# Design review: a nanobody against a Bacillota DUF779 protein

The starting design was a 123-residue nanobody (VHH) modelled against a DUF779 domain-containing protein from Bacillota. The target sequence may represent only one domain of that protein.

Target: MNNVVNFKMILEINQLLKQNNIEYSIHGVGGCTCCGLELRQEGKSYPTDKILEVINGYLKNHWIYVQENKYQPGFLTIHSKFDKNP

Starting design: QVQLVETGGGLVQAGGSLRLSCVASGGTVRIDTMGWFRQAPGKERDFVAGINWDDGSTYYQDSVKGRFTISRDNAKNTVYLQMNSLKPEDTAVYYCKADLYDKYRGTPGDSVWGRGTLVTVSS

Predicted structure:
């Protein structure tokens, strides 16, 4: 299982955000999809938890999810649903 | 306070079948994902199969694909693992895991584990 949000997935997520009238977009940090994602505000403000709900809804079939970085607002960390730690 | 209770483990001959059940109880917390992991003697705990709770989509470890089937009953908050064509290498303690949804973050959050059920496959 690949724990990376690749460029195709980024494009599809951004289309989904647009379809939901969420004026935000996601991007690979430094052009790299393996280092996490940047969440950019493009227009009016929208609750972050609702934005992540849409993004994670897309990602469920890839068995990964994203969370907002606690120390760097606007940056997302990528996590696997196969985590075996109790 | 979600609790998971696995049942259905036991001793079975190679080529046989078992069905594991895991009932989630306690609390009103939304489940995002449920799955099965297993731990053989002397080995680390490994993923076996998972199911997304809302749409029922599934994923399987390659070594069990075609032999094991994960399914759910949302009304009973229960996940099942049908294990067919069992092999001695399937011998392990099987653990149920639930990933709980954190509505405040919009993401899966904490996980809950069952205590496990032993499956022994004799040759």
């Amino acid at each position: 299982m690949n724990n990376v949000v690749n460029f195709k997935m980024i494009l599809e997520i951004n289309q989904l955000l647009k379809q939901n009238n969420i004026e935000y977009s996601i991007h690979g940090v430094g052009g790299c999809t393996c280092c996490g994602l940047e969440l950019r505000q493009e227009g009016k403000s929208y609750p972050t938890d609702k934005i992540l709900e849409v993004i994670n809804g897309y990602l469920k079939n890839h068995w990964i999810y994203v969370q907002e970085n606690k120390y760097q607002p606007g940056f997302l960390t990528i996590h696997s649903k196969f985590d075996k730690n109790p | 306070q979600v609790q998971l209770v696995e049942t259905g483990g036991g001793l079975v001959q190679a080529g046989g079948s078992l069905r594991l059940s895991c009932v989630a109880s306690g609390g009103t917390v939304r489940i995002d994902t449920m799955g099965w992991f297993r731990q053989a003697p002397g080995k680390e705990r490994d993923f076996v199969a998972g199911i997304n709770w809302d749409d029922g989509s599934t994923y399987y470890q390659d070594s069990v694909k075609g032999r094991f089937t994960i399914s759910r009953d949302n009304a009973k908050n229960t996940v099942y693992l049908q294990m067919n064509s069992l092999k001695p290498e399937d011998t392990a303690v099987y653990y149920c895991k639930a990933d709980l949804y954190d509505k405040y973050r919009g993401t899966p959050g904490d996980s809950v584990w069952g205590r496990g059920t032993l499956v022994t496959v004799s040759s």

All structures and binding outcomes here came from computation, and none was measured. Residues are numbered sequentially along each chain, without an antibody numbering scheme.

The nanobody lay across a helix, a strand and the C-terminal tail of the target. Its CDR1 met target K81 through D32 and T33, while CDR2 gathered around target K60 and W63. CDR3 reached E53 and N56 on the target helix and Y65 and Q67 on the strand. Framework residues F37, E44, F47 and W113 held the target's tail, F82 to P86.

A script chose the mutations. Each candidate was built on, and compared with, the best design so far, called the incumbent.

## 1. D55N and D99M

In CDR2, D55 formed a salt bridge with target K60, while D99 in CDR3 only grazed target K81. The candidate was predicted to bind better and became the incumbent.

N55 hydrogen-bonded to target N61, and M99 packed against target Y65 and K81. An aromatic ring and the hydrocarbon stem of a lysine offer a greasy surface, which probably suited methionine better than aspartate, though the mutations were not tested separately.

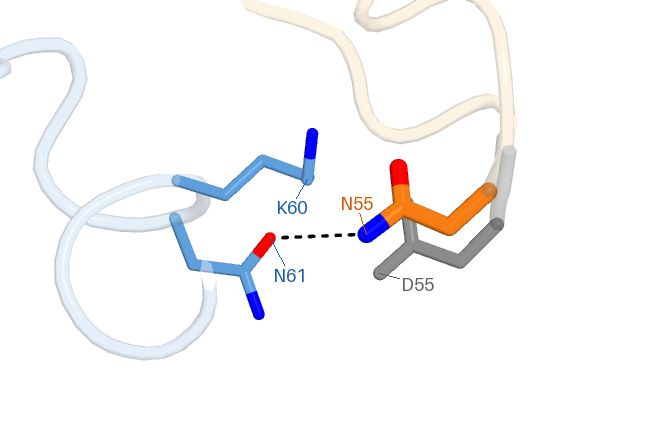
D55N beside target K60 and N61, with the old side chain gray, the new one orange and target residues blue. Each close-up shows one of several predicted models, with close polar atoms joined by dashes; a bond that most other predictions lack is treated as absent in the text.

## 2. M99H and R105D

Both positions lie in CDR3, where M99 rested on target Y65 and K81, and R105 on target Q67. This pair ranked far worse, and the incumbent stayed.

H99 kept the same neighbors, but D105 left Q67 and only brushed target D49, another acid. Binder T107 and P108 lost their hydrogen bonds to target V66 and Q67, so a weakened hold on the strand may explain the drop.

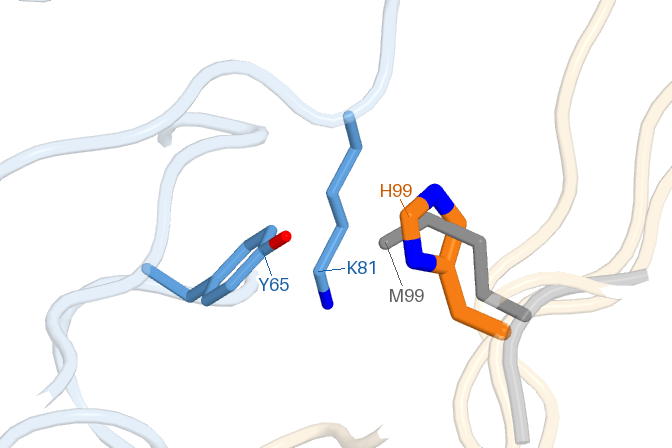
M99H with target Y65 and K81.

## 3. T58M and P108Y

T58 in CDR2 hardly touched target W63. P108 in CDR3 packed on target Y65, and its backbone hydrogen-bonded to target Q67. The candidate came out far behind in the prediction and was dropped.

M58 remained peripheral. Y108 packed on target N56 and Y65 but lost the Q67 bond, and binder G106 lost its backbone bonds to target E53 and N56. The large ring probably pushed the loop out of place.

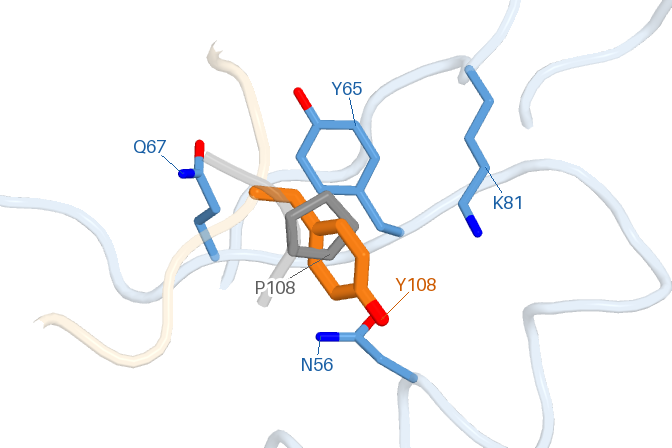
P108Y among target N56, Y65, Q67 and K81.

## 4. T33P and K97F

T33 in CDR1 packed against and hydrogen-bonded to target K81, and K97 in CDR3 bonded to the backbone of target D83. Together the mutations were predicted to destabilize the complex severely, and neither was kept.

No reliable binding pose emerged. Both replacements removed a hydrogen-bonding side chain, and proline also constrains the backbone, so either could have been responsible.

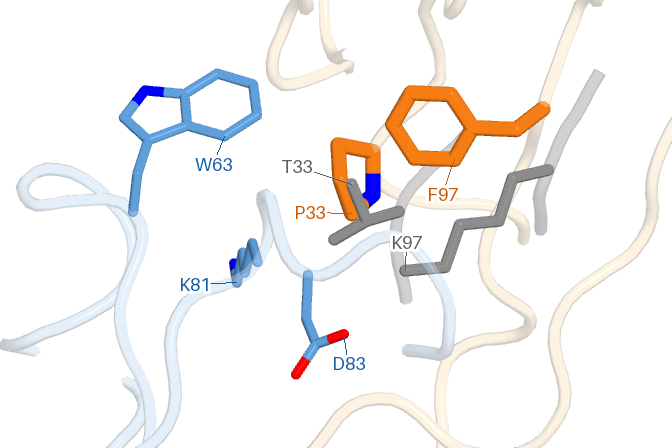
T33P and K97F with target W63, K81 and D83.

## 5. M99L and Y101W

Within CDR3, M99 lay against target Y65 and K81, whereas Y101 made only glancing contact with target E53. The candidate ranked better and took over as incumbent.

L99 preserved the packing, W101 settled against E53, and binder T107 gained a hydrogen bond to target N56. The broader indole ring plausibly covered the helix better, although leucine may also have contributed.

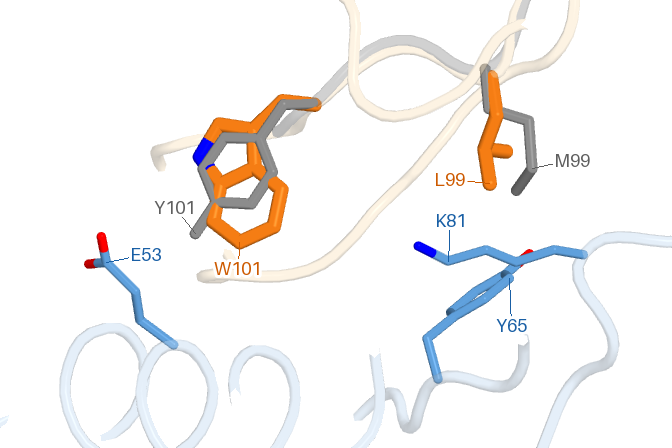
M99L and Y101W with target E53, Y65 and K81.

## 6. Y59I and W101R

Y59 in CDR2 packed on target W63 and F82, and W101 in CDR3 on target E53. The result was predicted to bind worse, so the incumbent stood.

I59 kept both aromatic partners and added target M1. R101 ended up close to the like charge of target K60, and binder G106 and T107 lost their hydrogen bonds to the helix. Repulsion from the lysine may have loosened CDR3.

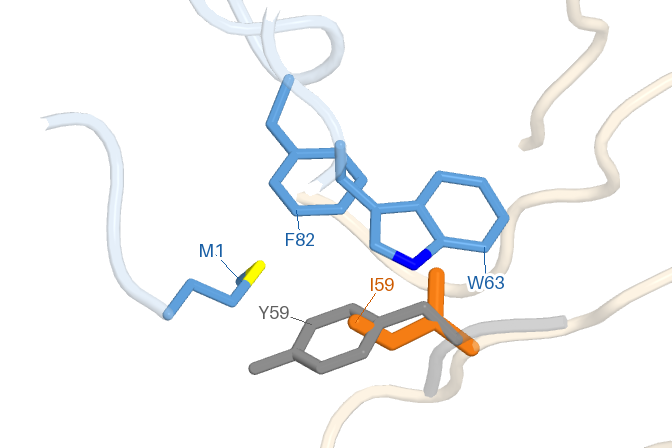
Y59I with target M1, W63 and F82.

## 7. D54E and P108L

D54 in CDR2 packed against target K60 and formed a salt bridge with it. P108 in CDR3 contacted target Y65 and Q67. The ranking was essentially unchanged, and the mutations were not carried forward.

E54 retained the salt bridge. L108 kept the backbone bond to Q67 and packed on target Y65 and K81, while binder L99 lost contact with Y65. The gains and losses may simply have cancelled.

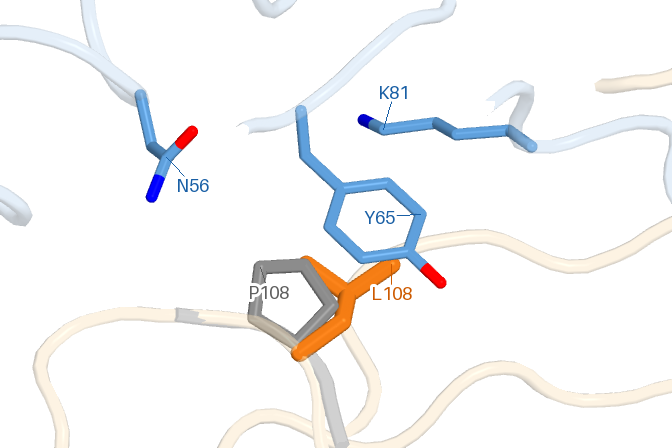
P108L with target N56, Y65 and K81.

## 8. L99P and P108A

These CDR3 residues both rested on target Y65, with L99 also touching target K81 and P108 bonding through its backbone to target Q67. The candidate ranked far worse and was discarded.

It could not be placed on the target with confidence. Shrinking both side chains probably stripped away the cover over Y65, and moving a proline may have reshaped the loop.

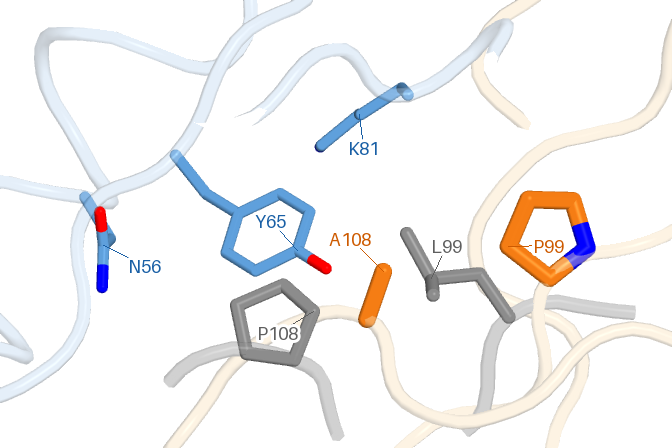
P108A and L99P with target N56, Y65 and K81.

## 9. D32T and L99Q

D32 in CDR1 formed salt bridges with target K60 and K81, and L99 in CDR3 packed on target Y65 and K81. The pair was predicted to bind far worse, leaving the incumbent in place.

Again the pose was uncertain. Losing an acid between the lysines and putting a polar amide on a hydrophobic patch were both plausible causes.

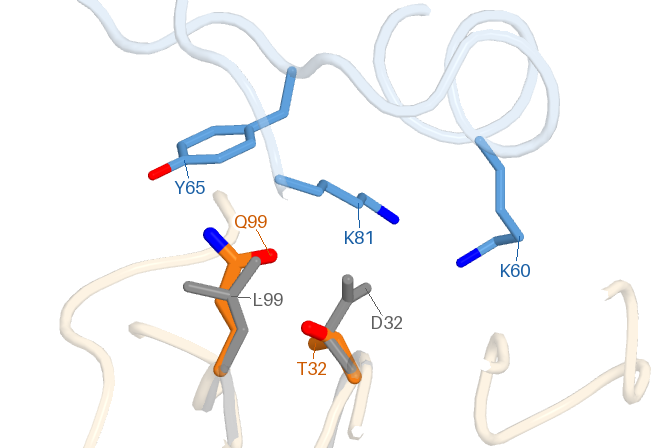
L99Q and D32T, with the variant laid onto the earlier design's pose, beside target K60, Y65 and K81.

## 10. Y104S and P108I

In CDR3, Y104 skimmed target D49, while P108 packed on target Y65 and bonded to target Q67. This candidate came out ahead in the prediction and became the incumbent.

S104 remained marginal, and I108 kept both of proline's interactions. Binder W101 gained packing on target N56, while binder L99 slipped off Y65. Branched isoleucine may have fitted the strand well, but the contacts did not reveal which mutation helped.

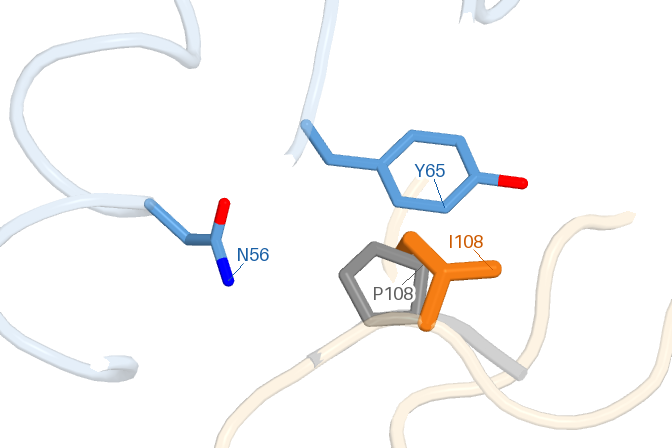
P108I with target N56 and Y65.

## 11. N55F and L99I

N55 in CDR2 hydrogen-bonded to target N61, and L99 in CDR3 leaned on target K81. The candidate ranked worse and was set aside.

F55 gave up its hydrogen bond and packed on target K60, where binder D54 lost its packing. I99 still touched K81, but binder T33 no longer packed there and binder N52 lost its bond to it. Either mutation could have disturbed the arrangement around the lysines.

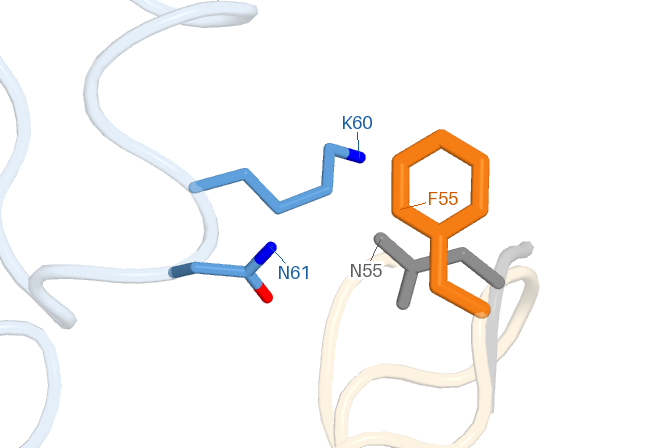
N55F with target K60 and N61.

## 12. N55D and D110Y

N55 in CDR2 bonded to target N61, while D110 in CDR3 had no lasting target contact. Predicted binding stayed about level, and the incumbent was retained.

D55 returned to its salt bridge with target K60, and Y110 also stayed clear of the target. Asparagine and aspartate thus seemed interchangeable at 55, which hinted that the gain in candidate 1 had come from position 99.

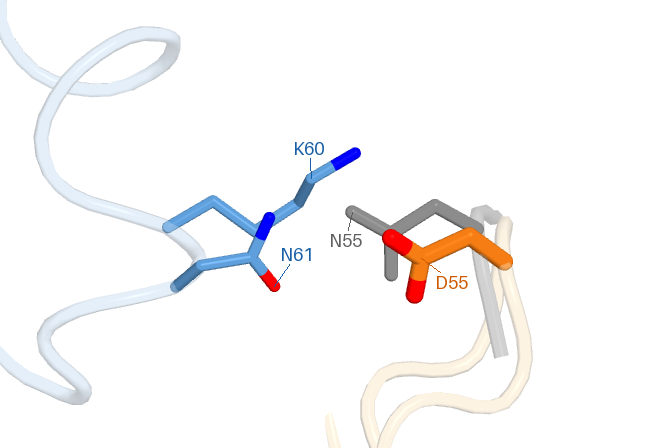
N55D with target K60 and N61.

## 13. N52D and G106I

N52 in CDR2 packed on target K60 and W63 and hydrogen-bonded to target K81 and the K60 backbone. G106 in CDR3 made backbone bonds to target E53 and N56. The candidate fell far behind in the prediction and was not kept.

D52 formed a salt bridge with K60 and stayed on W63, but binder T33 lost its hold on K81. I106 packed on target D49 and K50 without glycine's backbone bonds, suggesting that a side chain kept the loop from lying close to the helix.

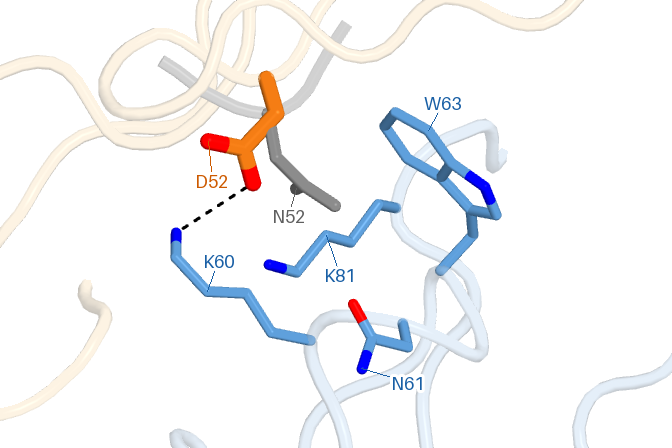
N52D among target K60, N61, W63 and K81.

## 14. D54E and N55D

In CDR2, D54 paired with target K60, and N55 with target N61. The candidate ranked about the same, so the incumbent remained.

Both new acids formed salt bridges with K60, while binder D32 lost its own. The acids apparently competed for the lysine, so extra negative charge brought no net gain.

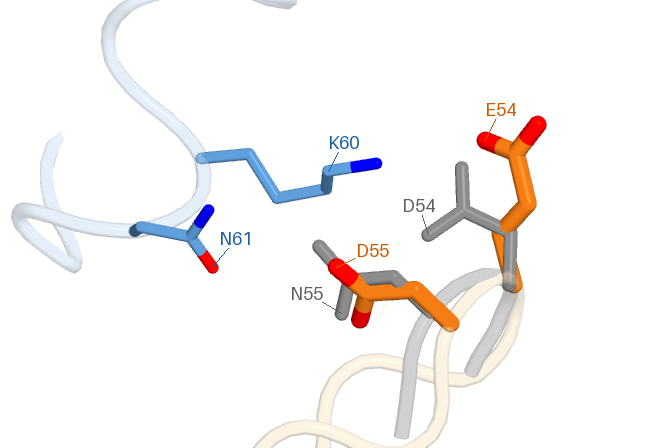
N55D and D54E with target K60 and N61.

## 15. S104G and G106R

S104 in CDR3 lightly touched target D49, and nearby G106 held target E53 and N56 through its backbone. These mutations were predicted to destabilize the complex greatly and were rejected.

G104 made no steady contact. R106 formed a salt bridge with D49 but sat near the positive charge of target K50, and the backbone bonds disappeared. Binder N55 and S57 also let go of target N61. The new ion pair apparently could not replace glycine's close fit.

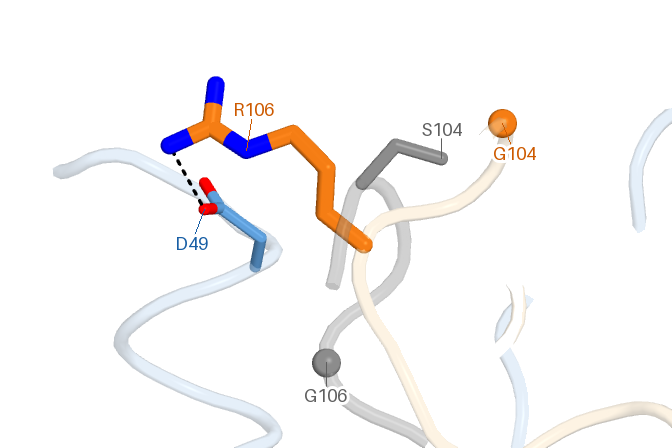
G106R and S104G near target D49, with the old binder laid onto the new pose.

## 16. D54G and G106D

D54 in CDR2 was salt-bridged to target K60, and G106 in CDR3 was bonded to target E53 and N56. The candidate was predicted to bind much worse, and the incumbent held.

Neither new residue kept a steady contact, and binder T107 came away from target V66 and Q67. Hydrophobic, basic and acidic replacements had now all lost the backbone bonds at 106, pointing to a need for glycine, although each came with a second mutation.

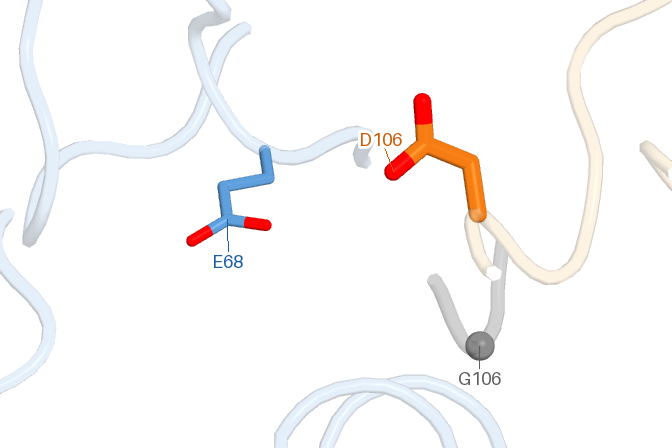
G106D near target E68, with the old binder laid onto the new pose.

## 17. T107V and I108Y

In CDR3, T107 hydrogen-bonded to target N56 and the backbone of target V66 and packed on target Q67. I108 rested on target Y65 and bonded to Q67. The pair ranked far worse and was dropped.

V107, similar in shape to threonine but lacking its hydroxyl, lost the hydrogen bonds and scarcely reached Q67. Y108 spread over target N56, Y65 and K81 but lost the Q67 bond, as in candidate 3. Broader packing seemingly did not compensate for these polar anchors.

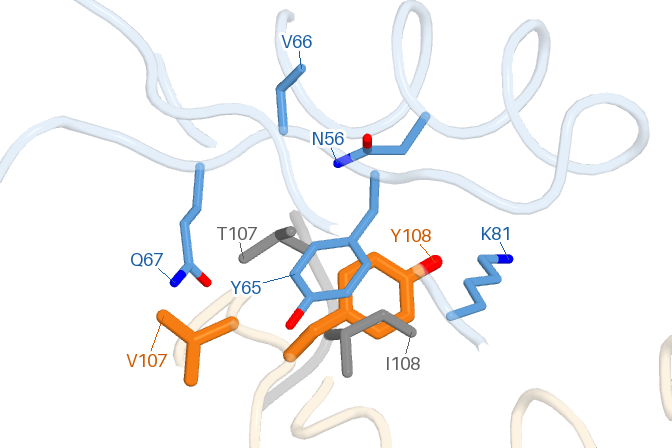
I108Y and T107V with target N56, Y65, V66, Q67 and K81.

## 18. I51G and T107D

I51 in CDR2 just reached target W63, while T107 in CDR3 linked target N56, V66 and Q67. The candidate came out behind in the prediction, and the incumbent stayed.

G51 remained marginal. D107 packed on Q67 but lacked threonine's hydrogen bonds, and binder G106 lost its bond to target E53. A carboxylate cannot donate a hydrogen bond as a hydroxyl does, which may explain the loss, though glycine could also have loosened CDR2.

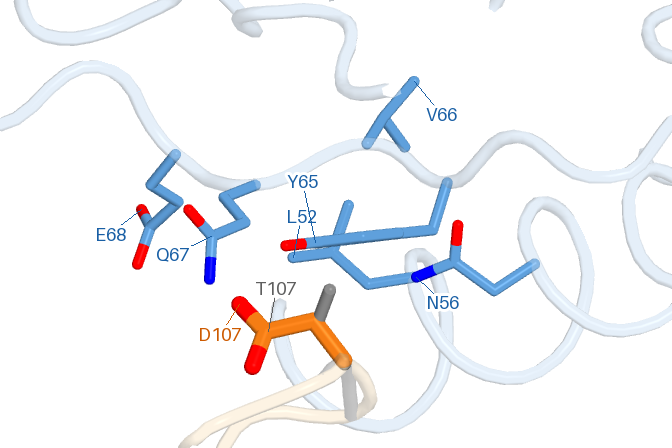
T107D among target L52, N56, Y65, V66, Q67 and E68.

## 19. I51F and N52I

In CDR2, I51 grazed target W63, while N52 packed on target K60 and W63 and hydrogen-bonded to K60 and target K81. Predicted binding was little changed, and neither mutation was adopted.

F51 stayed at the edge. I52 preserved the packing without the hydrogen bonds, and binder D32 lost its salt bridge to K60. Hydrophobic contact appeared able to substitute for polar bonding here.

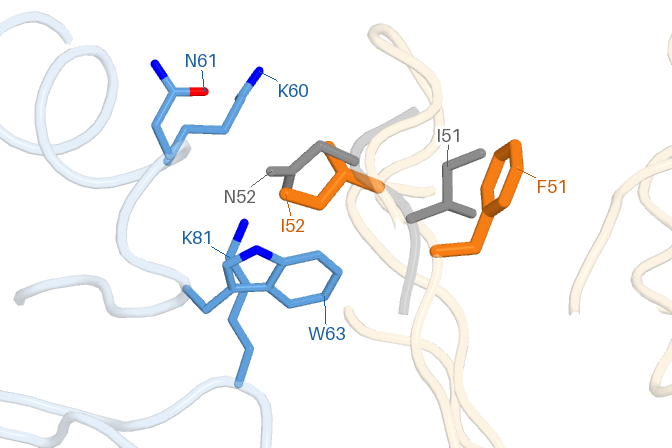
N52I and I51F with target K60, N61, W63 and K81.

## The resulting design

Candidate 10 was the best overall. It carried D55N, D99L, Y101W, Y104S and P108I, was predicted to bind far better than the start, and had a confidently modelled interface.

Final design: QVQLVETGGGLVQAGGSLRLSCVASGGTVRIDTMGWFRQAPGKERDFVAGINWDNGSTYYQDSVKGRFTISRDNAKNTVYLQMNSLKPEDTAVYYCKALLWDKSRGTIGDSVWGRGTLVTVSS

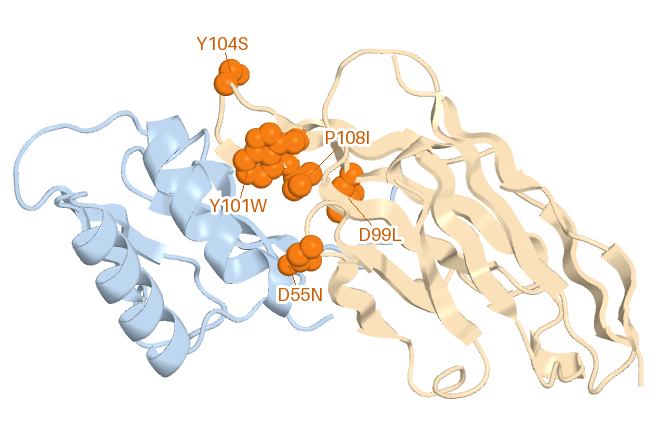
The whole final complex, with the target pale blue, the binder pale orange and side chains that differ from the start as orange spheres.

## What this target wants

Because mutations came in pairs, these preferences are inferences. The predictions favored a CDR3 lying close to the target's helix and strand, with glycine at 106 bonding to target E53 and N56, and threonine at 107 bridging target N56 and V66. They also favored nonpolar packing around that anchor: leucine or methionine at 99 near target Y65 and K81, tryptophan at 101 on the helix, and isoleucine at 108 on Y65, where proline and leucine were also tolerated.

Around target K60 and K81, the predictions supported keeping binder D32 and T33, an acid at 54, and asparagine or aspartate at 55. Binder position 52 accepted asparagine or isoleucine against target W63. Binder K97 and the unmutated framework residues F37, E44, F47 and W113 held the target's tail in the final model.

The predictions argued against side chains at binder position 106, loss of the hydroxyl at 107, tyrosine at 108, polar residues or proline at 99, and arginine at 101 near target K60. Extra acids around K60 offered no predicted benefit, and new contacts did not make up for losing the hydrogen bonds that seated CDR3.